# Fitting a minibinder to shikimate kinase

Our starting design was a 70-residue, three-helix minibinder set against shikimate kinase from Actinomycetota. Every structure and every verdict on binding here was predicted by computation, and none was measured.

Target sequence: MREIPIVIVGLMGAGKSTVGRLVAEALGRVVRDSDADLEDRYGMTAAQIAAALGAEVLHERESEVLREALGRRPPEVIGAAASTVEDARARSALKSAFVVFLDGSPALLAERMRSSAHRPHFLPDLERMLTEQRERRLPYFQEVADLTADATRVPEEIAEEVLAAFRINQKPVR

Starting binder: MKITREELRQKVLDLAEEVQENGVTEEVDEGLKEAMRIRLEMKKNGEKFPKEVKEEIDDILDHYMSYRYS

In silico complex, binder last:
Amino acid sequence: MREIPIVIVGLMGAGKSTVGRLVAEALGRVVRDSDADLEDRYGMTAAQIAAALGAEVLHERESEVLREALGRRPPEVIGAAASTVEDARARSALKSAFVVFLDGSPALLAERMRSSAHRPHFLPDLERMLTEQRERRLPYFQEVADLTADATRVPEEIAEEVLAAFRINQKPVR
Amino acid sequence: MKITREELRQKVLDLAEEVQENGVTEEVDEGLKEAMRIRLEMKKNGEKFPKEVKEEIDDILDHYMSYRYS
């Protein structure tokens, strides 16, 4: 019987790291984060890659680390970079995983990303940019998702929903 | 081109103010990317900022890059 990876997708600010950690802890799995994978592989943060080499190179590398992580055994819980669903290769690879889309409104996500001790209001375009990203990516998130979860809920409740849905889907299909 | 730490700080602050007033234009986007490249080069060269300046610059640049290019 095949155990499958769990992948959490969604825009930045949706809570992928927190939910992924909670789910991984409950299953006794490794949790993997694409940002950490980029730093381990390339010695650069995602922001540094985008600045030095451009967004296209960043997104290609984000897709690559996701596709590699999907092949790891025992299967992991993976927080995927938001851009990866735009890549058809990543979407094809995600068919072998249990995919959770953390869906939050641009307003909610913008507020979460603005919370910094220093400059909560520095980037007034944030909600507009998240709206544009959501419009572009929502069809792809919906295409790949096995479960859509409401990002406004408390992370522990989201993790319980993920675990319940995953356990229902554990039986292999031949 | 080599610029001083204070020149980088001022460039980042000026770009942040421009975003607040006029939003993100192509010129501002390129300026912030350039500032990030310069900061990376300064780090590679061992140039250190006072703690509060480092935190200020990093907050601005990391937030911009994180949401713009996520």

The binder's third helix supplied most of the contacts, running past the target's His118, Arg119, Phe122 and Leu123 to a tail that hydrogen-bonded with target His59, Gln133 and Arg137. The second helix rested on target Ala47, Gln48, Ala51 and Ala52. The first helix and the loop after it met target Pro124 and Asp125.

Each trial mutated the best design so far, which we will call the working design, and was judged against it.

## The first loop and the surrounding helices

The first trial combined G23K and L40T. Binder Gly23, in the first loop, grazed target Asp125, while Leu40, in the second helix, lay against target Gln48. The pair was expected to hurt binding. The variant could not be placed reliably on the target. Lysine may have strained a turn suited to glycine, or threonine may have been too short to replace leucine.

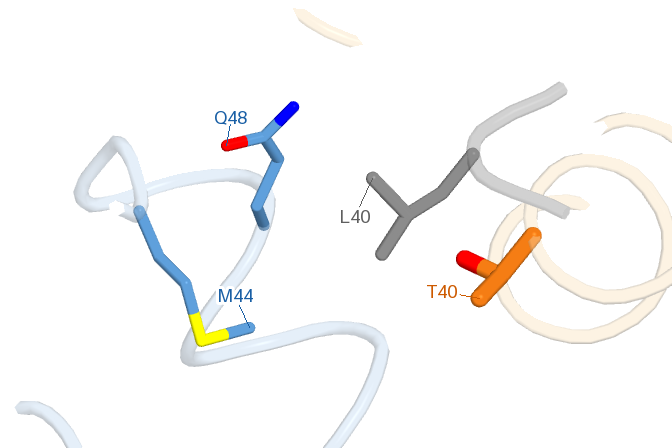
L40T beside target Met44 and Gln48, with the old side chain in gray, the new one in orange and target residues in blue. These views use one predicted model apiece and draw its polar contacts as dashes; the description keeps to bonds found in a majority of the models.

Next, G23K came with Y64I, which replaced a third-helix tyrosine resting on target Leu123. This was also expected to hurt, and no dependable complex emerged. The shared lysine was one suspect, but exchanging a broad ring for a branched side chain could have spoiled the packing too.

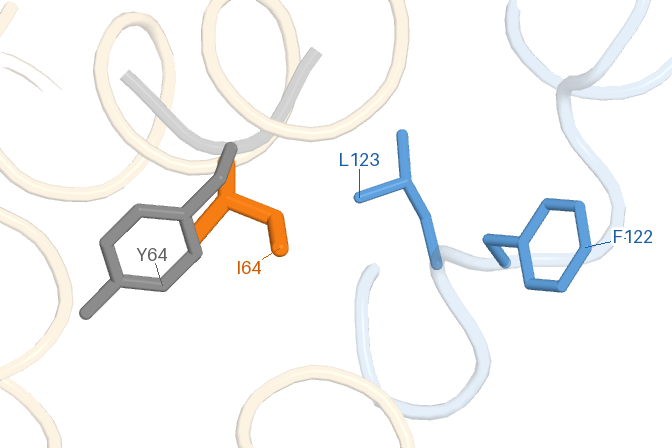
Y64I with target Phe122 and Leu123.

Trial three put larger hydrophobic groups at two lightly engaged sites: A16L, in the first helix beside target Phe122, and G23I, beside target Asp125. The prediction was that they would hurt. With no trustworthy arrangement to inspect, we can only infer that at least one site was ill suited to the bulk.

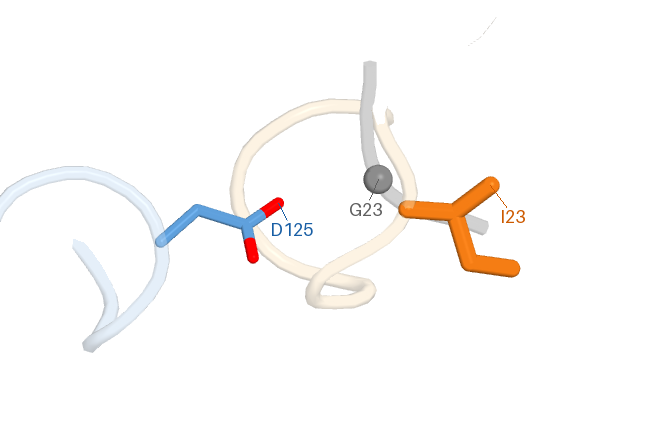
G23I next to target Asp125.

In trial four, A16Y changed the same alanine, and Y69L replaced a tyrosine that covered target Ala50 and Ala55 while its backbone bonded to target His59. Together they were expected to hurt, and the binder's position became uncertain. Crowding at position 16 was plausible, as was the loss of a flat ring over the target's small alanines.

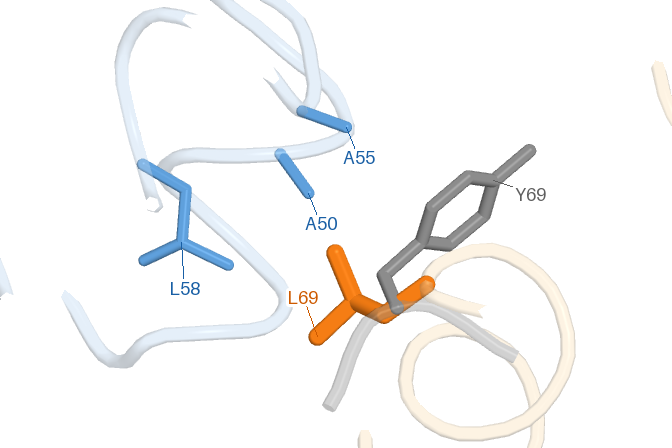
Y69L among target Ala50, Ala55 and Leu58.

## The third helix and the target's long loop

Trial five made E55V and Y64F, where the binder had contacted target His118 and Leu123, respectively. Predicted binding was essentially unchanged. Val55 found no lasting partner, and Phe64 only brushed target Phe122. Meanwhile, binder His63 settled against Phe122, and binder Arg37 lost its packing with target Ala51. Gains and losses may have cancelled, and neither mutation was kept.

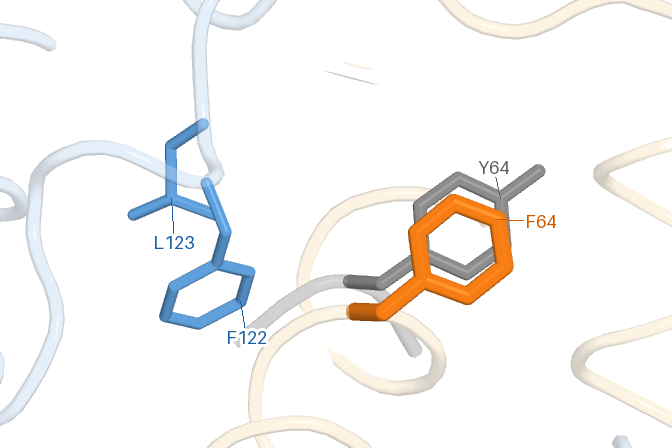
Y64F alongside target Phe122 and Leu123.

Trial six brought Y67K and S70F. Binder Tyr67 had leaned on target Met113, Leu126 and Met129, with a backbone hydrogen bond to Gln133, while the terminal Ser70 bonded to target Gln133 and Arg137. These mutations were expected to hurt. No clear binding mode remained, perhaps because lysine brought charge to a greasy patch, or because phenylalanine crowded a polar one.

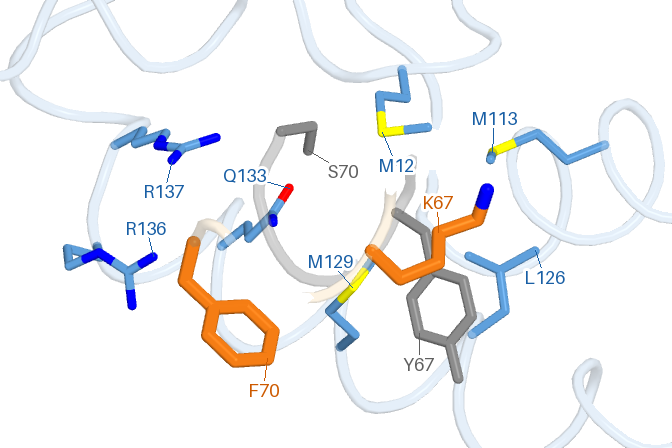
Y67K and S70F with target residues including Met113, Leu126, Met129, Gln133 and Arg137.

The seventh trial joined G23H, near target Asp125, to D59H, at an aspartate that skimmed target His118 and Arg119. The expected effect was to hurt binding, and the placement was unreliable. Every replacement of Gly23 had now accompanied a setback, suggesting that the turn needed glycine's unusual backbone freedom, although none had been tested alone.

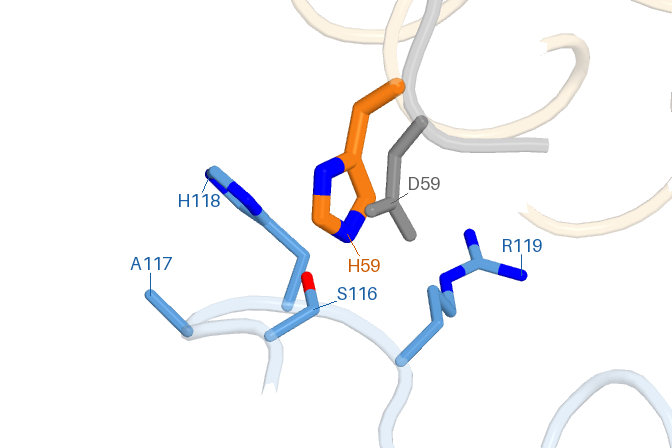
D59H, with the variant overlaid on the earlier design's pose, near target Ser116, Ala117, His118 and Arg119.

Trial eight paired Q20E with H63F. Binder Gln20 had made glancing contact with target His121, Phe122 and Pro124, and binder His63 with target Met113, Ser116 and Leu123. This combination was expected to help, and it became the working design. Glu20 now rested against His121, and Phe63 against Met113 and Phe122. A nonpolar ring probably suited those hydrophobic neighbours better than histidine had, though we cannot divide the credit between the mutations.

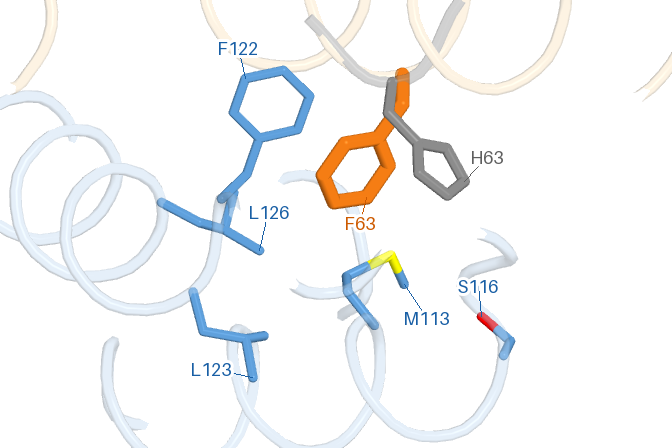
H63F amid target Met113, Ser116, Phe122, Leu123 and Leu126.

## The first helix, its loop and the tail

In trial nine, A16Q replaced an alanine now lying against target His121, and S70Q replaced the serine whose backbone bonded to target His59 and Arg137. The pair was expected to hurt badly. No credible complex was left to explain why, but glutamine may have been too long for either site.

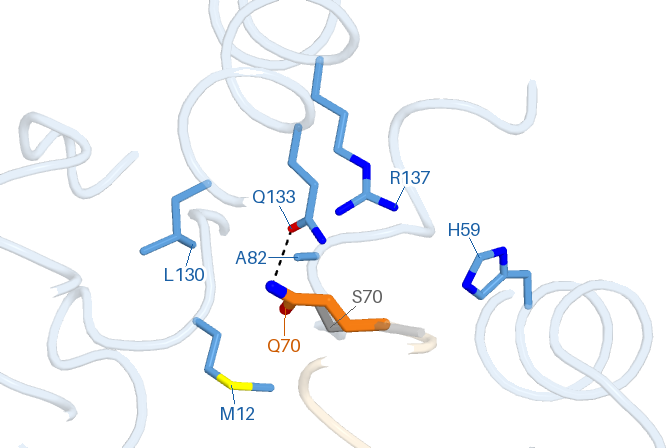
S70Q with target residues including His59, Ala82, Gln133 and Arg137.

Trial ten was a lone charge reversal, E21K, at a first-helix residue with no consistent target contact. It was expected to make little difference and was not retained. The lysine found no regular partner either, which probably explained the tolerance.

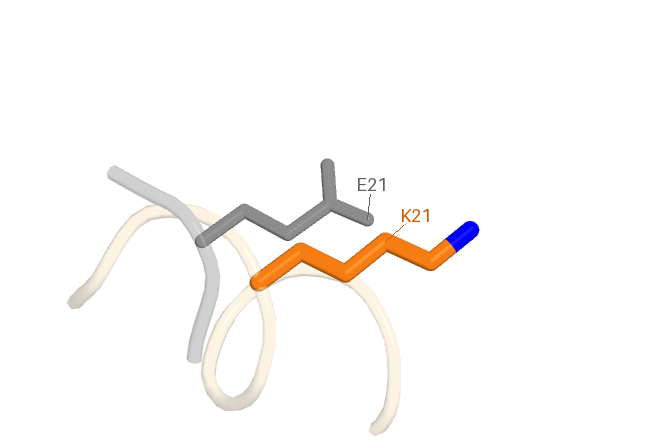
E21K, with no target residue near enough to be drawn.

Trial eleven reversed the charge next door with E20K, at the contact with target His121, and added L61F at a third-helix leucine that did not steadily engage the target. These were predicted to hurt severely, leaving the binder without a convincing position. Lysine might have been repelled by nearby target Arg119, or phenylalanine might have disturbed the binder's own helical packing.

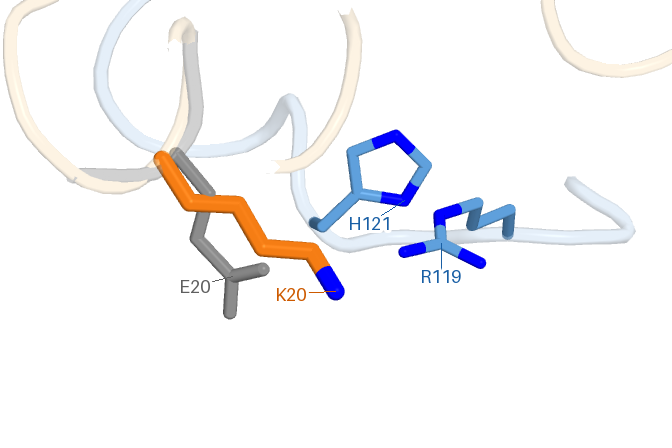
E20K near target Arg119 and His121, with the variant superimposed on the earlier design's pose.

Then came V24S alone, at a loop valine sitting against target Asp125. It was expected to help and was carried forward. Ser24 made a backbone hydrogen bond to Asp125, a bond also seen in the starting design. Elsewhere, binder Ala16 gained contact with target Phe122, and binder Tyr67 left target Met113 while gaining packing and a hydrogen bond with Asp125. Here the credit belonged to one mutation, and a small polar residue was probably a better neighbour for a carboxylate than valine.

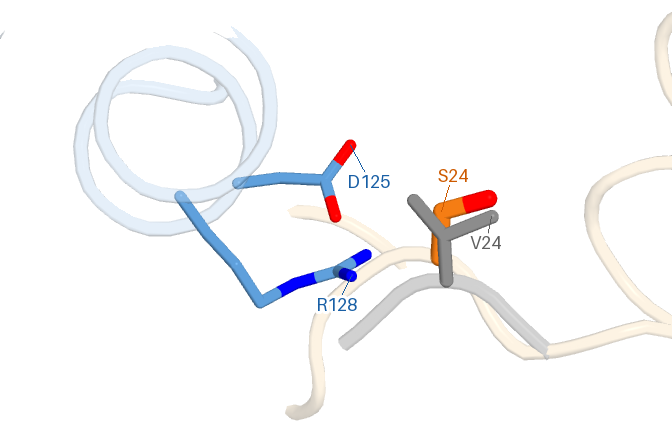
V24S beside target Asp125 and Arg128.

## The end of the third helix and the face of the first

Trial thirteen combined M65L and Y67A. Binder Met65 had covered target Ala47 and Ala51. Binder Tyr67 had touched target Phe122, Asp125, Leu126 and Met129, hydrogen-bonding to Asp125 and, through its backbone, to Gln133. The two mutations were expected to help, and both entered the working design.

Leu65 retained only Ala47, and Ala67 only the backbone bond. However, binder Glu20 exchanged target His121 for a salt bridge with Arg119, binder Val19 moved from target Asp125 to Leu123, and binder Asp59 gained a hydrogen bond to target His118. Binder Ser70 lost its bond to Gln133. Removing the large ring may have let the helices settle better against the target's loop, although leucine could have contributed.

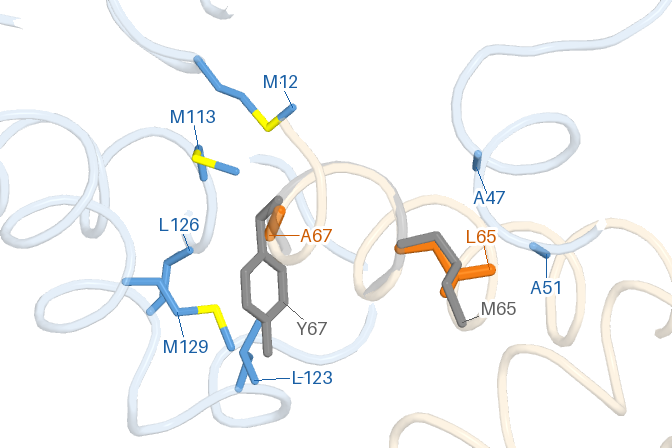
Y67A and M65L with target residues including Ala47, Ala51, Leu126 and Met129.

Trial fourteen introduced A16M, at the contact with target Phe122, and D62F, where the binder just reached target Thr45 and Ala47. They were expected to hurt greatly, and the complex was poorly defined. Four different larger residues had now fared poorly at position 16. That suggested limited room, though each had come with a second mutation.

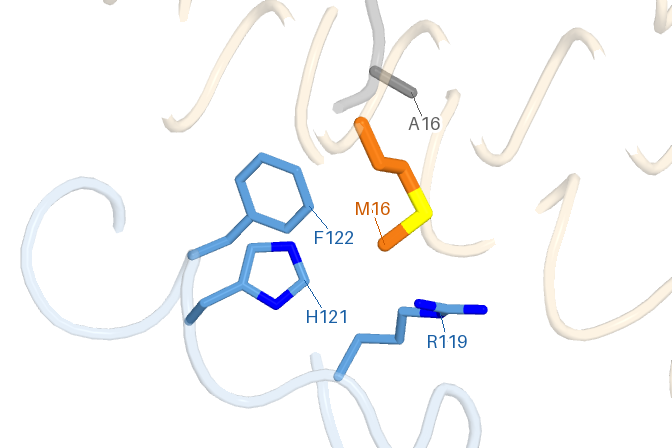
A16M facing target Arg119, His121 and Phe122.

In trial fifteen, L13Y changed a first-helix leucine at the fringe of target Arg119, and L40K changed the leucine on target Gln48. This pair, too, was expected to hurt substantially, with no reliable docking. Both threonine and lysine at position 40 had accompanied losses, consistent with a preference for nonpolar packing there, but Tyr13 might also have been responsible.

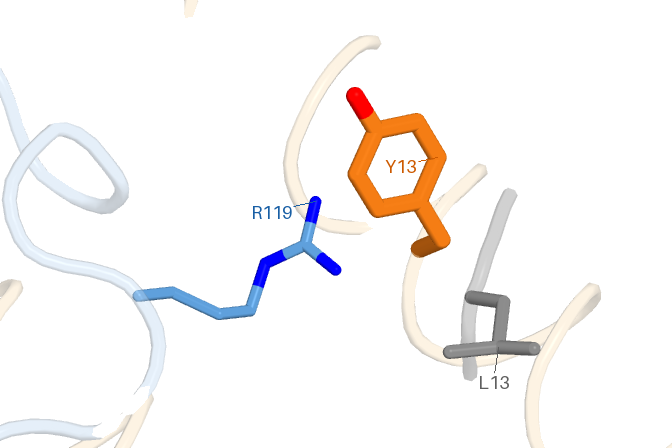
L13Y near target Arg119, with the variant placed on the earlier design's pose.

Trial sixteen made E20Y and A67N. Binder Glu20 had paired with target Arg119 and touched Phe122, while binder Ala67 held its backbone bond to target Gln133. The mutations were expected to hurt by a wide margin.

Yet both new residues found partners. Tyr20 lay on target His121 and Pro124, bonding backbone to backbone with His121, and Asn67 added target Met12 and Leu126 while keeping its bond. Binder Asp62 and Ser70 picked up target Ala47 and Glu62, respectively. But the salt bridge vanished, binder Asp59 lost its bond to target His118, and binder Val19 and Tyr64 both released target Leu123. Those interactions were probably worth more than their replacements.

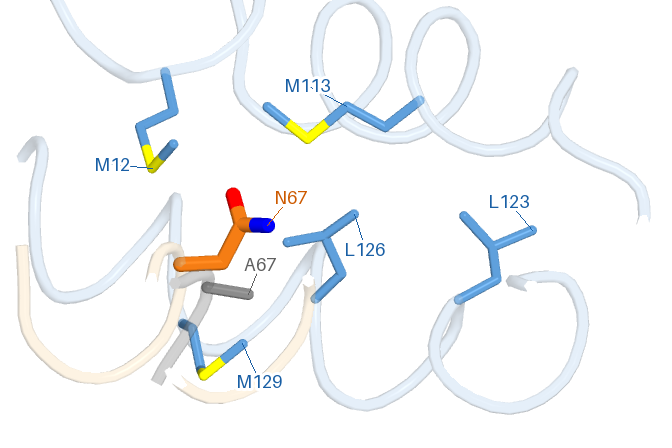
A67N among target Met12, Met113, Leu123, Leu126 and Met129.

Trial seventeen tested S66K, at a third-helix serine resting on target Met12. It was expected to hurt. Lys66 kept that contact and formed a salt bridge with target Asp35, but binder Glu20 lost its bridge to target Arg119, and binder Asp59 let go of target His118. The new charge pair may have drawn the binder away from a better overall fit.

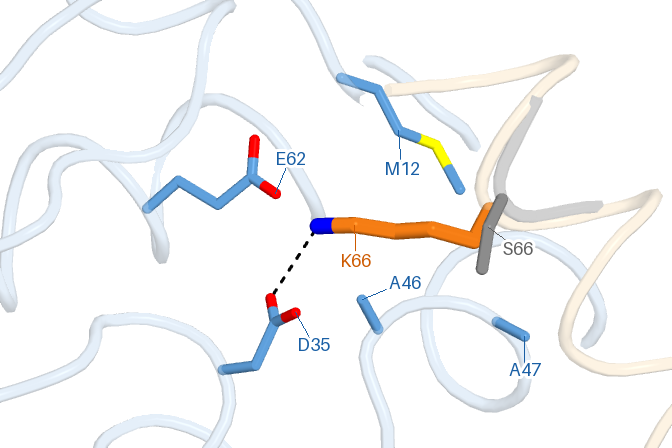
S66K with target Met12, Asp35, Ala46, Ala47 and Glu62.

## The interface as a whole

The best design came from trial thirteen and carried Q20E, V24S, H63F, M65L and Y67A. It was predicted to bind far better than the start, with a confidently modelled interface.

Final binder: MKITREELRQKVLDLAEEVEENGSTEEVDEGLKEAMRIRLEMKKNGEKFPKEVKEEIDDILDFYLSARYS

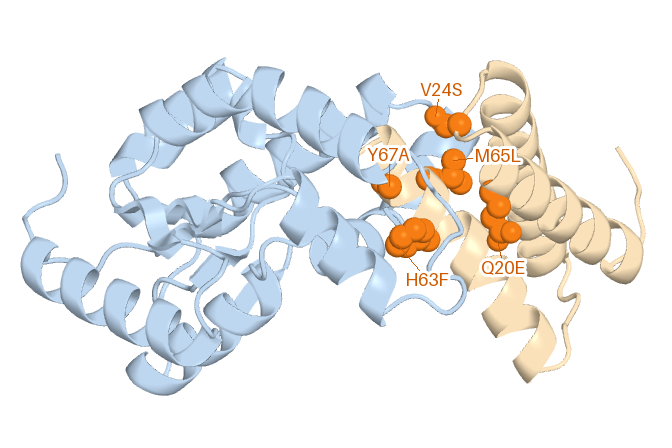
The final complex, with the target in pale blue, the binder in pale orange and side chains that differ from the start as orange spheres.

So what did this target want? The predictions favored a hydrophobic cluster of binder Val19, Ile60, Phe63 and Tyr64 around target Phe122, flanked by polar partners: Glu20 for target Arg119, Asp59 for target His118 and Ser24 for target Asp125.

They also favored keeping nonpolar Met36, Leu40 and Leu65 against the target helix bearing Ala47 and Gln48, with binder Arg37 bonding to the backbone of target Ala51 and the ring of binder Tyr69 nearby. Small residues suited binder positions 67 and 70, whose backbones bonded to target Gln133 and Arg137.

On the evidence of paired mutations, the predictions discouraged enlarging binder Ala16, Gly23 or Ser70, making Leu40 polar, or replacing Glu20. They also disfavored new contacts, even a salt bridge, that came at the cost of the hold on target His118 and Arg119.